Designing a minibinder against a Micrococcales protein

The target is a mycothiol-dependent maleylpyruvate isomerase metal-binding domain-containing protein from Micrococcales. Its site consists mostly of loops, which present tryptophans and prolines among polar and charged side chains.

Target sequence: MSAPVSTPEDLRTVVDAVMAGFAQVPDDGWTRPAHGLTWDCRDTAAHLIDDFAAYAMNLSGREVYVDGYTPFVDPPQWQPTTPPNLVWPDPAKGTAAIVRCVDAAGGLLVAVTATAPPGHVGYHGCGNADASGFAAMGIVEGAAHAWDVLTAHDLEFRIDGDLCHRVLNRLFPGATRTDDGWHDFLAATHRTEDNREGHWRWDSTVRATYGD

The starting binder, a helical protein of 94 residues: GGELSPAAVRVLNQLYSMAASQPVKGLTAAQIIEVFERLGEIIEEEGPDLDYDDMTDFDLFDAMDAFMEASRETSDVDEVAEAVFDEIRALLER

Here is the predicted structure of the unmutated complex.
């Protein structure tokens, strides 16, 4: 029997948790470096918002495309200081605007994953994925980057351990599982002090069964 | 230096985004930026005629694997950038 995997309801839960977490950040807190990342908290949130939108758009089409990302225009210039986003929260606005952008883009991905026809697949470079795969990838981006932002502010962020294990079952088949699913999630995403796993990416490929 | 082709820009943007969106053990944020600045310079100087349009997403992941492996072994920005470029060149010349 296949292990349980991520659902659109799981993704909705995480989007809500990210919104609640980000709402704690003061308006002037977004220029602080995100914990462990190259980007500041604003750019980290912007990257997350862009990923939610991009994941939704790679699954939402009526046709199945498995040979490349949706061909939007690439960023026109190389700049190793900011994310190469297609969409941006308004940089002149603060926390409430960022939270609203998370709600909009995250809600779009929730809606797309909840309504995708059975068997529908979209492209991702780490493996062509179904609705559960895109929900799981959204959860990774949402929970990991909320942790990056909130940890930079000495604020707590975590999600339910069983939800974390459903993500690992879908995306990280080799990840260690313990009775602490949140820690297992952080380890799988390279966010622990002693992370020994060495894997920087997930495997989103649809499989016949998940988990061991 | 010179002007990077649109395809080389795409490769740099994609690799940078993958590196910047996750923790990288062994390098600071400033060092990661320096690696990708140096990689752009190496591309202009040593690889301006390589066909970067031929990089597939699998090729990009192989280049990122080279980045992650090099960053664990050394904090020397030039060595990391050179390791990444060597992999890109090998992939494009196969």
């Amino acid at each position: 029997m296949s292990a349980p995997v991520s659902t659109p309801e799981d993704l909705r839960t995480v989007v809500d948790a990210v919104m609640a977490g980000f709402a704690q950040v003061p308006d002037d807190g977004w220029t602080r470096p995100a914990h462990g990342l190259t980007w500041d908290c604003r750019d980290t949130a912007a990257h997350l918002i862009d990923d939610f939108a991009a994941y939704a758009m790679n699954l939402s089409g009526r046709e199945v495309y498995v040979d490349g990302y949706t061909p939007f225009v690439d960023p026109p210039q190389w700049q190793p200081t900011t994310p190469p986003n297609l969409v941006w929260p308004d940089p002149a606005k603060g926390t409430a605007a960022i939270v609203r952008c998370v709600d909009a883009a995250g809600g779009l991905l929730v809606a797309v994953t909840a309504t995708a026809p059975p068997g529908h697949v979209g492209y991702h470079g780490c493996g062509n994925a179904d609705a559960s795969g895109f929900a799981a990838m959204g959860i990774v981006e949402g929970a990991a980057h909320a942790w990056d932002v909130l940890t930079a502010h000495d604020l707590e962020f975590r999600i339910d351990g069983d939800l974390c294990h459903r993500v690992l079952n879908r995306l990280f088949p080799g990840a260690t599982r313990t009775d602490d699913g949140w820690h297992d999630f952080l380890a799988a995403t390279h966010r622990t002090e002693d992370n020994r796993e060495g894997h920087w990416r997930w495997d989103s490929t649809v499989r016949a069964t998940y988990g061991d | 230096g010179g002007e990077l082709s649109p395809a080389a820009v795409r490769v740099l943007n994609q690799l940078y985004s993958m590196a910047a969106s996750q923790p990288v053990k062994g390098l600071t944020a400033a060092q990661i930026i320096e690696v990708f600045e140096r990689l752009g310079e190496i591309i202009e100087e040593e690889g301006p005629d390589l066909d970067y349009d031929d990089m597939t997403d699998f090729d990009l992941f192989d280049a990122m694997d080279a980045f992650m492996e090099a960053s664990r072994e050394t904090s020397d920005v030039d060595e990391v950038a050179e390791a990444v470029f060597d992999e890109i060149r090998a992939l494009l010349e196969r």

Structures and outcomes here all come from computation, not from measurements of binding. Each variant makes substitutions in the current lead, the best binder so far, and they carry forward only if it takes the lead.

What does R10H+F58V do to the starting design? The variant outperforms it in silico and becomes the current lead. In the binder's first helix, H10 keeps arginine's packing against target D74 and adds a hydrogen bond. In the third, V58 gives up a faint contact with target G125. The new bond may explain the gain, but neither substitution is tested alone.

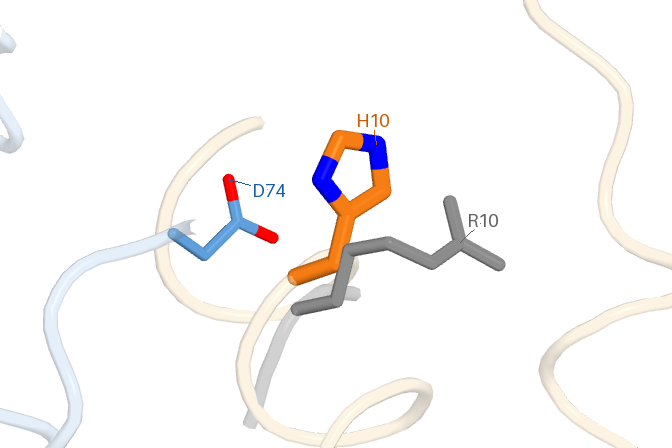
R10H beside target D74, with the old side chain in gray, the new one in orange and target residues in blue. Dashes in these pictures mark polar contacts in a single prediction; a bond that most other predictions lack is treated as absent in the text.

How does Y16Q+D57H+D65Q fare? It underperforms badly in silico. Y16, in the first helix, lies against target W39, W78, P80 and T81, whereas glutamine holds only P80. H57 loses aspartate's hydrogen bond to target Y123, and position 65 stays marginal. Losing the ring, the bond or both probably does the damage.

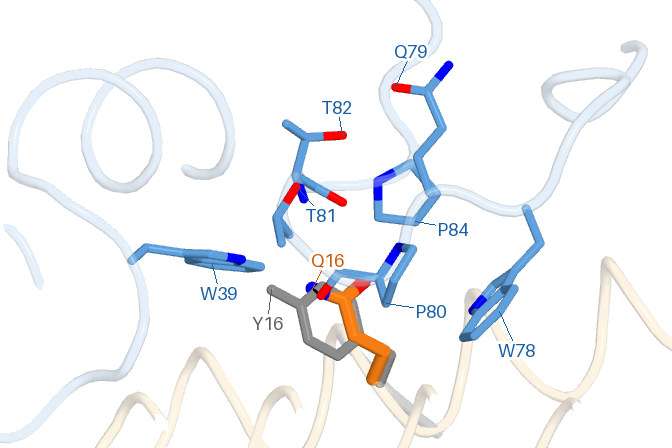
Y16Q among target W39, W78, P80 and T81.

What about N13G+F61S+R72E? This variant falls far behind the current lead computationally. Glycine gives up most of N13's contact with target W78 and P84. In the third helix, S61 hydrogen-bonds to target R201 but leaves target G125 and C126, which the ring covered. Position 72 remains peripheral, so lost packing is the likelier cause.

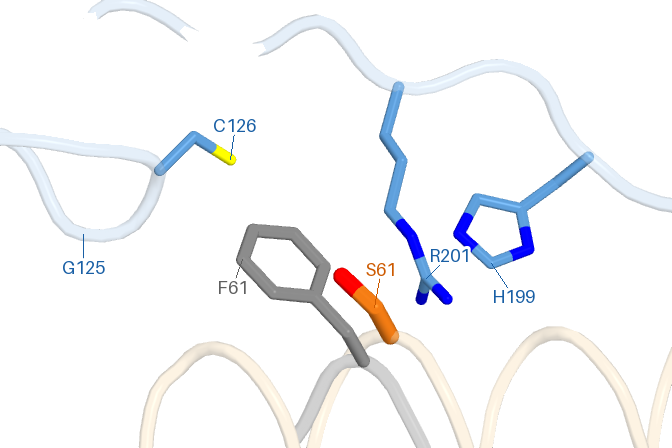
F61S near target G125, C126 and R201.

Does L12I+R72D make a difference? Yes, it underperforms in silico. I12 still meets target W78, but binder L4 loses that tryptophan and binder Y16 loses target T81. Branching near the backbone may disturb the fit, though placing D72 beside the acidic target E197 could also contribute.

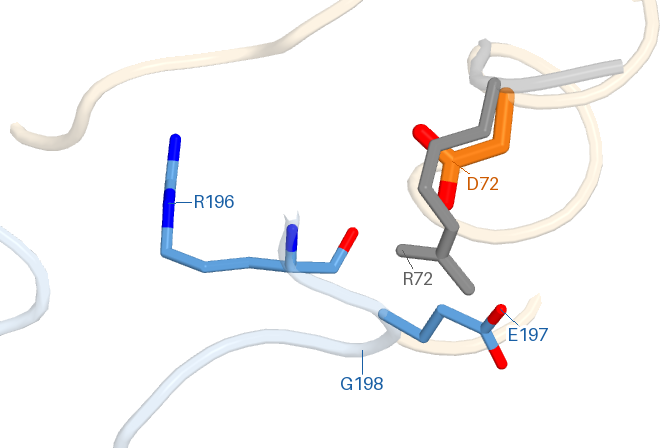
R72D near target R196 and E197.

Where does V9I+D62E+M68F land? It comes out about level with the current lead and is set aside. I9 rests on target W78 as valine did, and position 62 has no lasting contact either way. F68 adds target G198 to methionine's contact with target H199, while binder M64 loses that histidine.

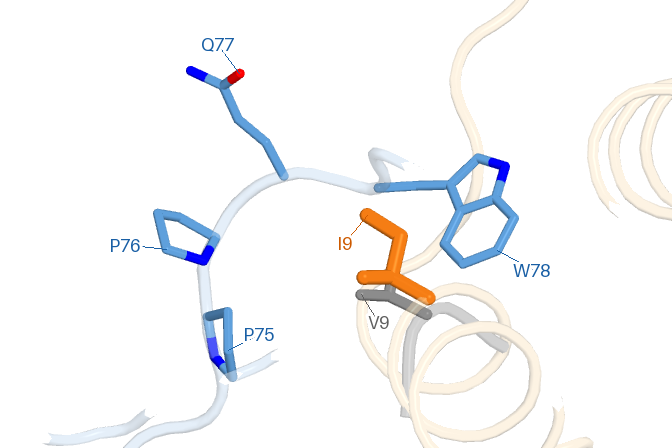
V9I beside the target loop from P75 to W78.

What happens with Y16F+I32V+M68F? It outperforms the current lead in silico and replaces it. F16 lacks tyrosine's hydrogen bonds to target W39 and P80, yet keeps the packing and adds target T38, suggesting that the ring matters more than the hydroxyl. V32, in the second helix, settles against the same threonine. F68 again spans target G198 and H199, and binder D62 gains a salt bridge to target R201. The credit belongs to the combination.

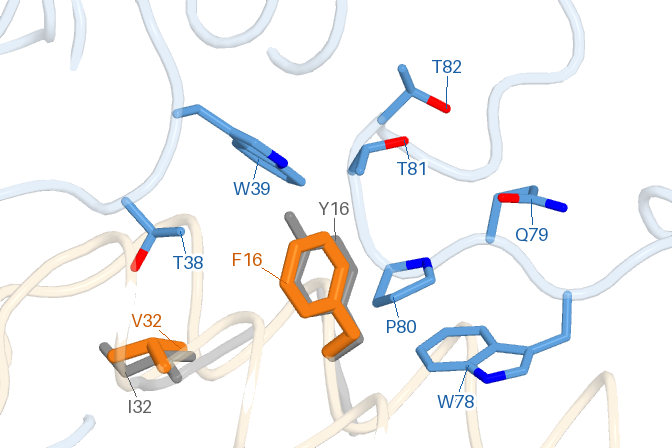
Y16F and I32V with target T38, W39, W78 and P80.

How does L12V+A29N+E37M compare? In silico, it underperforms by a wide margin. The shorter V12 no longer reaches target W78, and binder L4 and F36 lose it too. N29 adds a hydrogen bond to the backbone of target L37, and M37 retains target P80, but these apparently cannot offset the loosened cluster around the tryptophan.

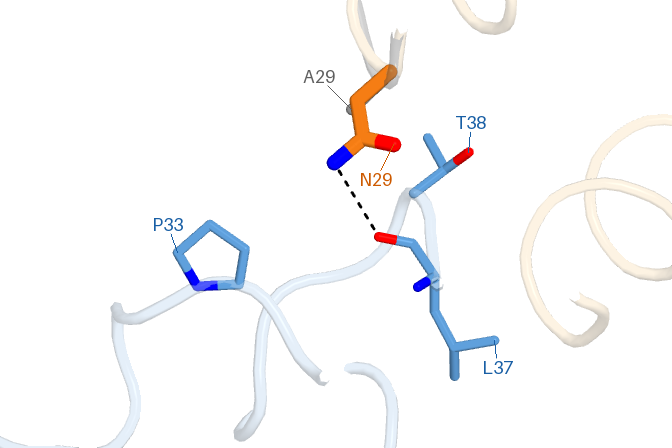
A29N near target P33, L37 and T38.

And A19L+V24H+F68T? It underperforms in silico. H24, in a binder loop, gains a hydrogen bond to target T38, T68 trades packing against target H199 for a hydrogen bond, and L19 finds no stable partner. Meanwhile, binder S21 and D62 lose their polar links to target R191 and R201, respectively, which may outweigh the new bonds.

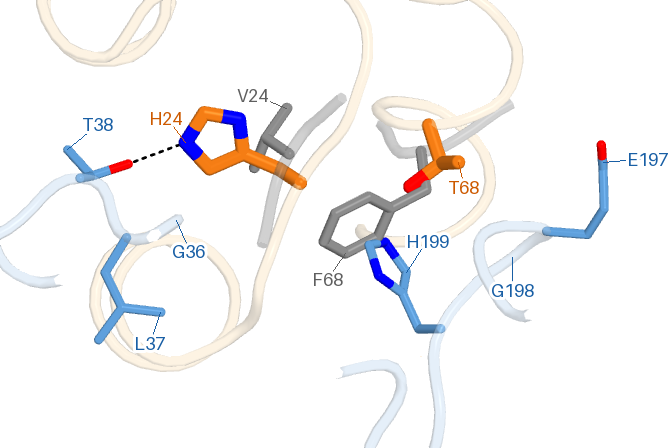
F68T and V24H with target G36, T38, G198 and H199.

What comes of A20Q+K25R+F61N? The result is a large computed setback. A20 sits against target T38 and W39, with a backbone hydrogen bond to the threonine. Glutamine bonds to both, but seems to crowd the site, since binder F16 and S17 lose target W39. R25 also leaves target E197, and N61 leaves target C126.

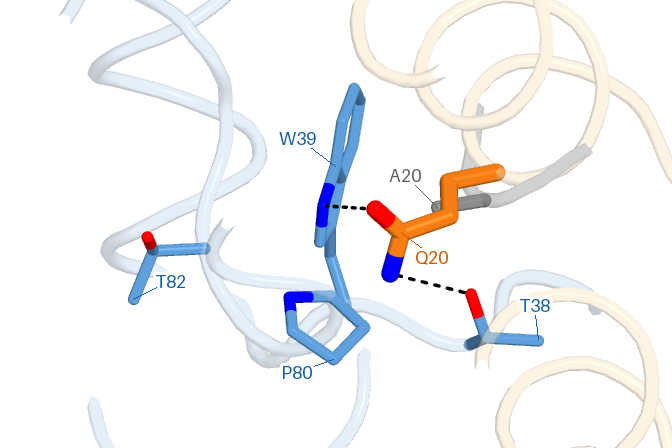
A20Q beside target T38 and W39.

How does S17I+Q22L+A29Y perform? It underperforms heavily in silico. I17 keeps target P84 but loses target W39. In the binder loop, L22 packs against target H199 and W200, but its side chain cannot make glutamine's hydrogen bond to the latter's backbone. Y29 adds target P33, seemingly too little compensation.

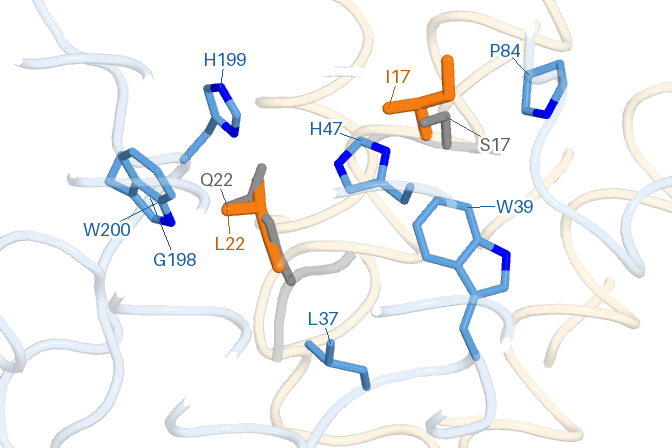
Q22L and S17I with target W39, P84, H199 and W200.

What is the effect of Q22A+V32S? The pair underperforms in silico. A22 loses both the packing against target H199 and the bond to target W200, while S32 only grazes target T38. Both shed contacts, so either could be responsible.

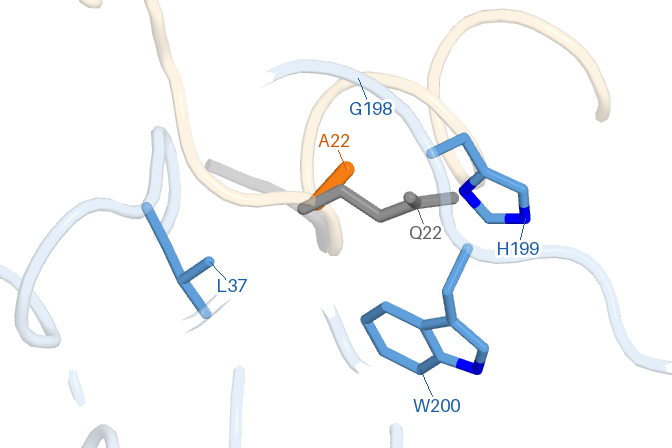
Q22A near target H199 and W200.

Where does A20V+K25N end up? Far below the current lead in silico. V20 still touches target T38 and W39, but the backbone hydrogen bond disappears. Binder F16 loses that threonine, and binder S17 and S21 lose that tryptophan. N25 also loosens from target E197. As with glutamine, position 20 appears short of room, although both variants change position 25 too.

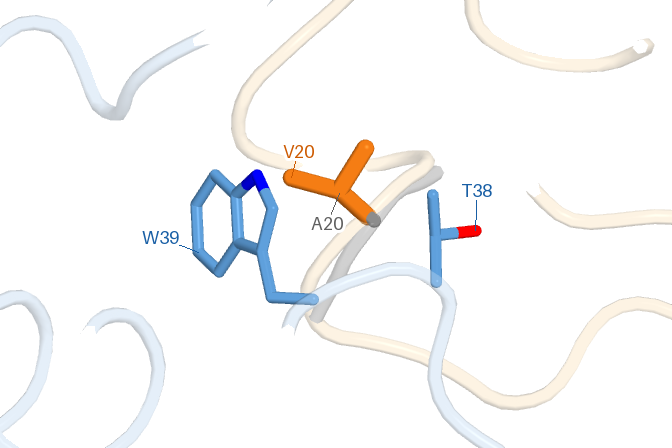
A20V against target T38 and W39.

Does V9I+K25E+I42L shift the prediction? Hardly at all, so the current lead stays. I9 adds target Q77 alongside target W78, and E25 swaps packing against target E197 for a salt bridge to target R196. Binder D62 loses its own salt bridge, perhaps cancelling the benefit. Position 42 remains off the interface.

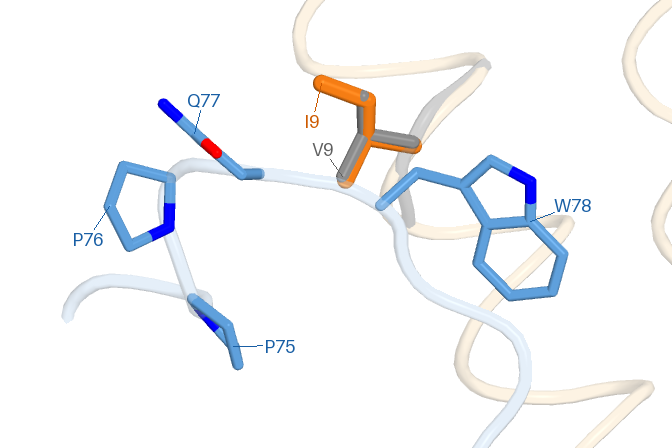
V9I with target Q77 and W78.

What does V9F+H10N+I33L bring? It underperforms in silico. F9 meets target W78 while binder L4 and L12 lose it, as though the larger ring displaces them. N10 drops the hydrogen bond to target D74, and L33 loses isoleucine's packing against target T38 and P80. New contacts elsewhere, including binder M18 and F61 with target W200, do not appear to compensate.

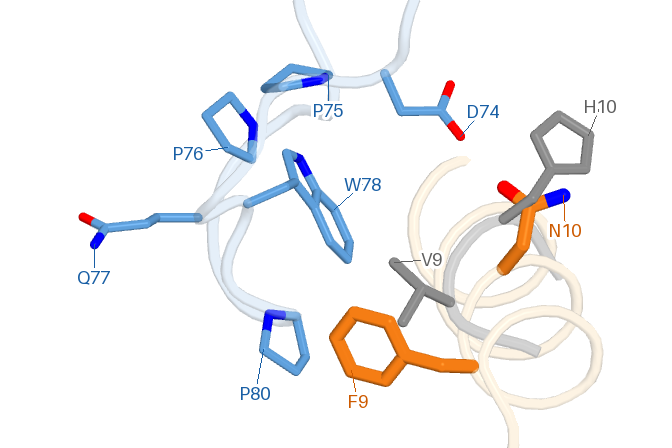
V9F and H10N near target D74 and W78.

How about V9I+M64I+V77P? This variant outperforms in silico and becomes the current lead. I64, in the third helix, turns a glancing contact with target H199 into packing, and binder Q22 gains a hydrogen bond to that histidine, though binder D62 loses its salt bridge. I9 keeps target W78. Earlier variants containing V9I were neutral, hinting that its companions matter here, but contacts do not explain any role for P77, away from the interface in the binder's fourth helix.

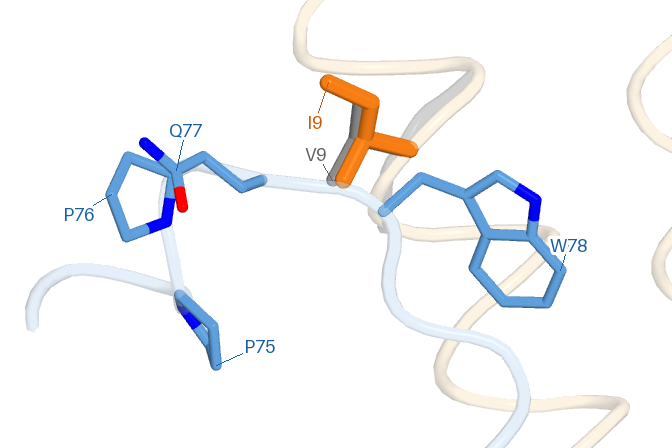
V9I alongside target P75, P76, Q77 and W78.

What follows from I9Y+A29T+I33S? It underperforms sharply in silico. Y9 hydrogen-bonds along the target backbone from P75 to W78, and T29 keeps target T38. However, S33 gives up isoleucine's packing against target T38 and T81, while binder M18 and E37 lose target H199 and P80, respectively. Lost packing, or the cost of fitting a ring at position 9, may outweigh the bonds.

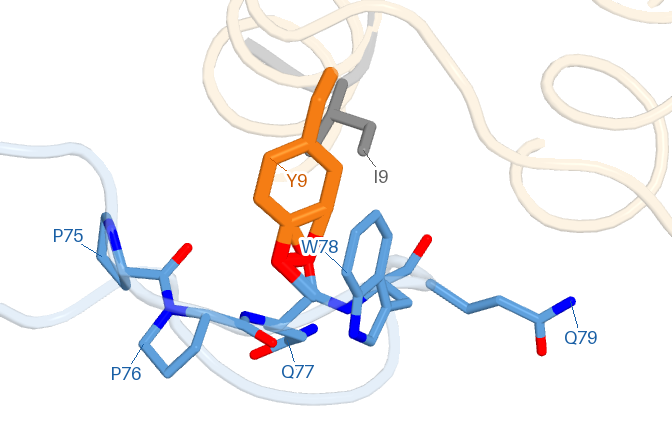
I9Y beside the target loop from P75 to Q79.

How does N13Q+K25E+I43V measure up? It roughly ties in silico and is not kept. Q13 preserves asparagine's contacts with target W78 and P84 and adds a hydrogen bond to the backbone of target P75. E25 loses target N195, binder S21 loses target H47, and position 43 stays out of contact. Gains and losses may simply balance.

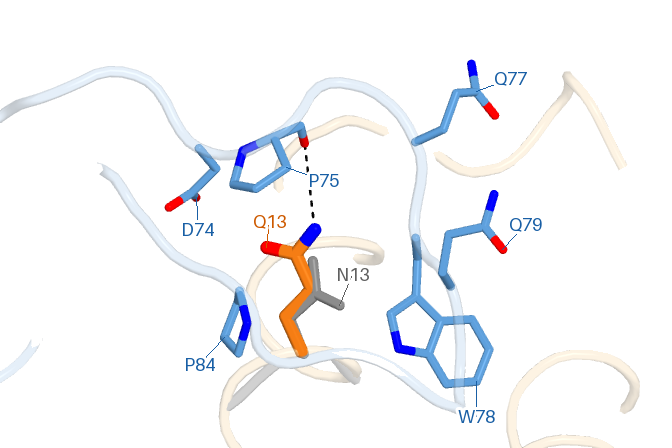
N13Q with target P75, W78 and P84.

The best design overall is therefore V9I+R10H+Y16F+I32V+F58V+M64I+M68F+V77P. It far outperforms the start in silico, and its interface is predicted with confidence.

Final sequence: GGELSPAAIHVLNQLFSMAASQPVKGLTAAQVIEVFERLGEIIEEEGPDLDYDDMTDVDLFDAIDAFFEASRETSDPDEVAEAVFDEIRALLER

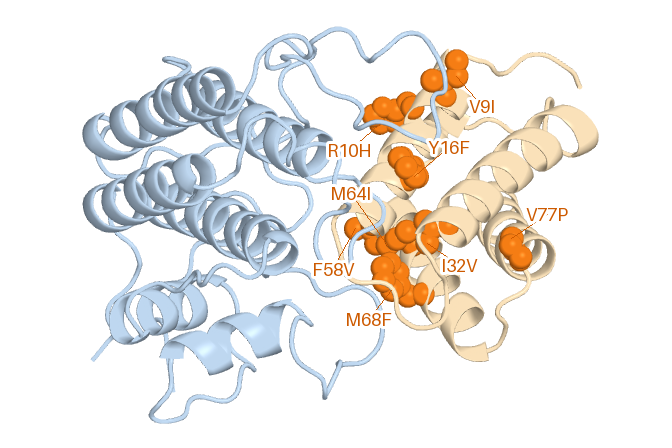
The final complex, with the target in pale blue, the binder in pale orange and the substituted side chains as orange spheres.

The predictions favor a binder that surrounds target W78 with closely fitted hydrophobic side chains: L4, valine or isoleucine at 9, L12 and F36, supported by asparagine or glutamine at 13. An aromatic ring at 16 bridges this patch to target T38 and W39, where small S17 and A20 and aliphatic V32 and I33 fit well. Nearby, H10 offers target D74 a hydrogen bond.

Across the site, they favor Q22 bonding to target H199 and W200, hydrophobic I64 and F68 against that histidine, aromatic F61 over target C126 and R201, and D57 bonding to target Y123. Because the substitutions come in groups, these preferences are inferences. They argue against rings at 9, extra bulk at 20, smaller side chains at 12, 13, 33 or 61, and trading established packing for additional hydrogen bonds.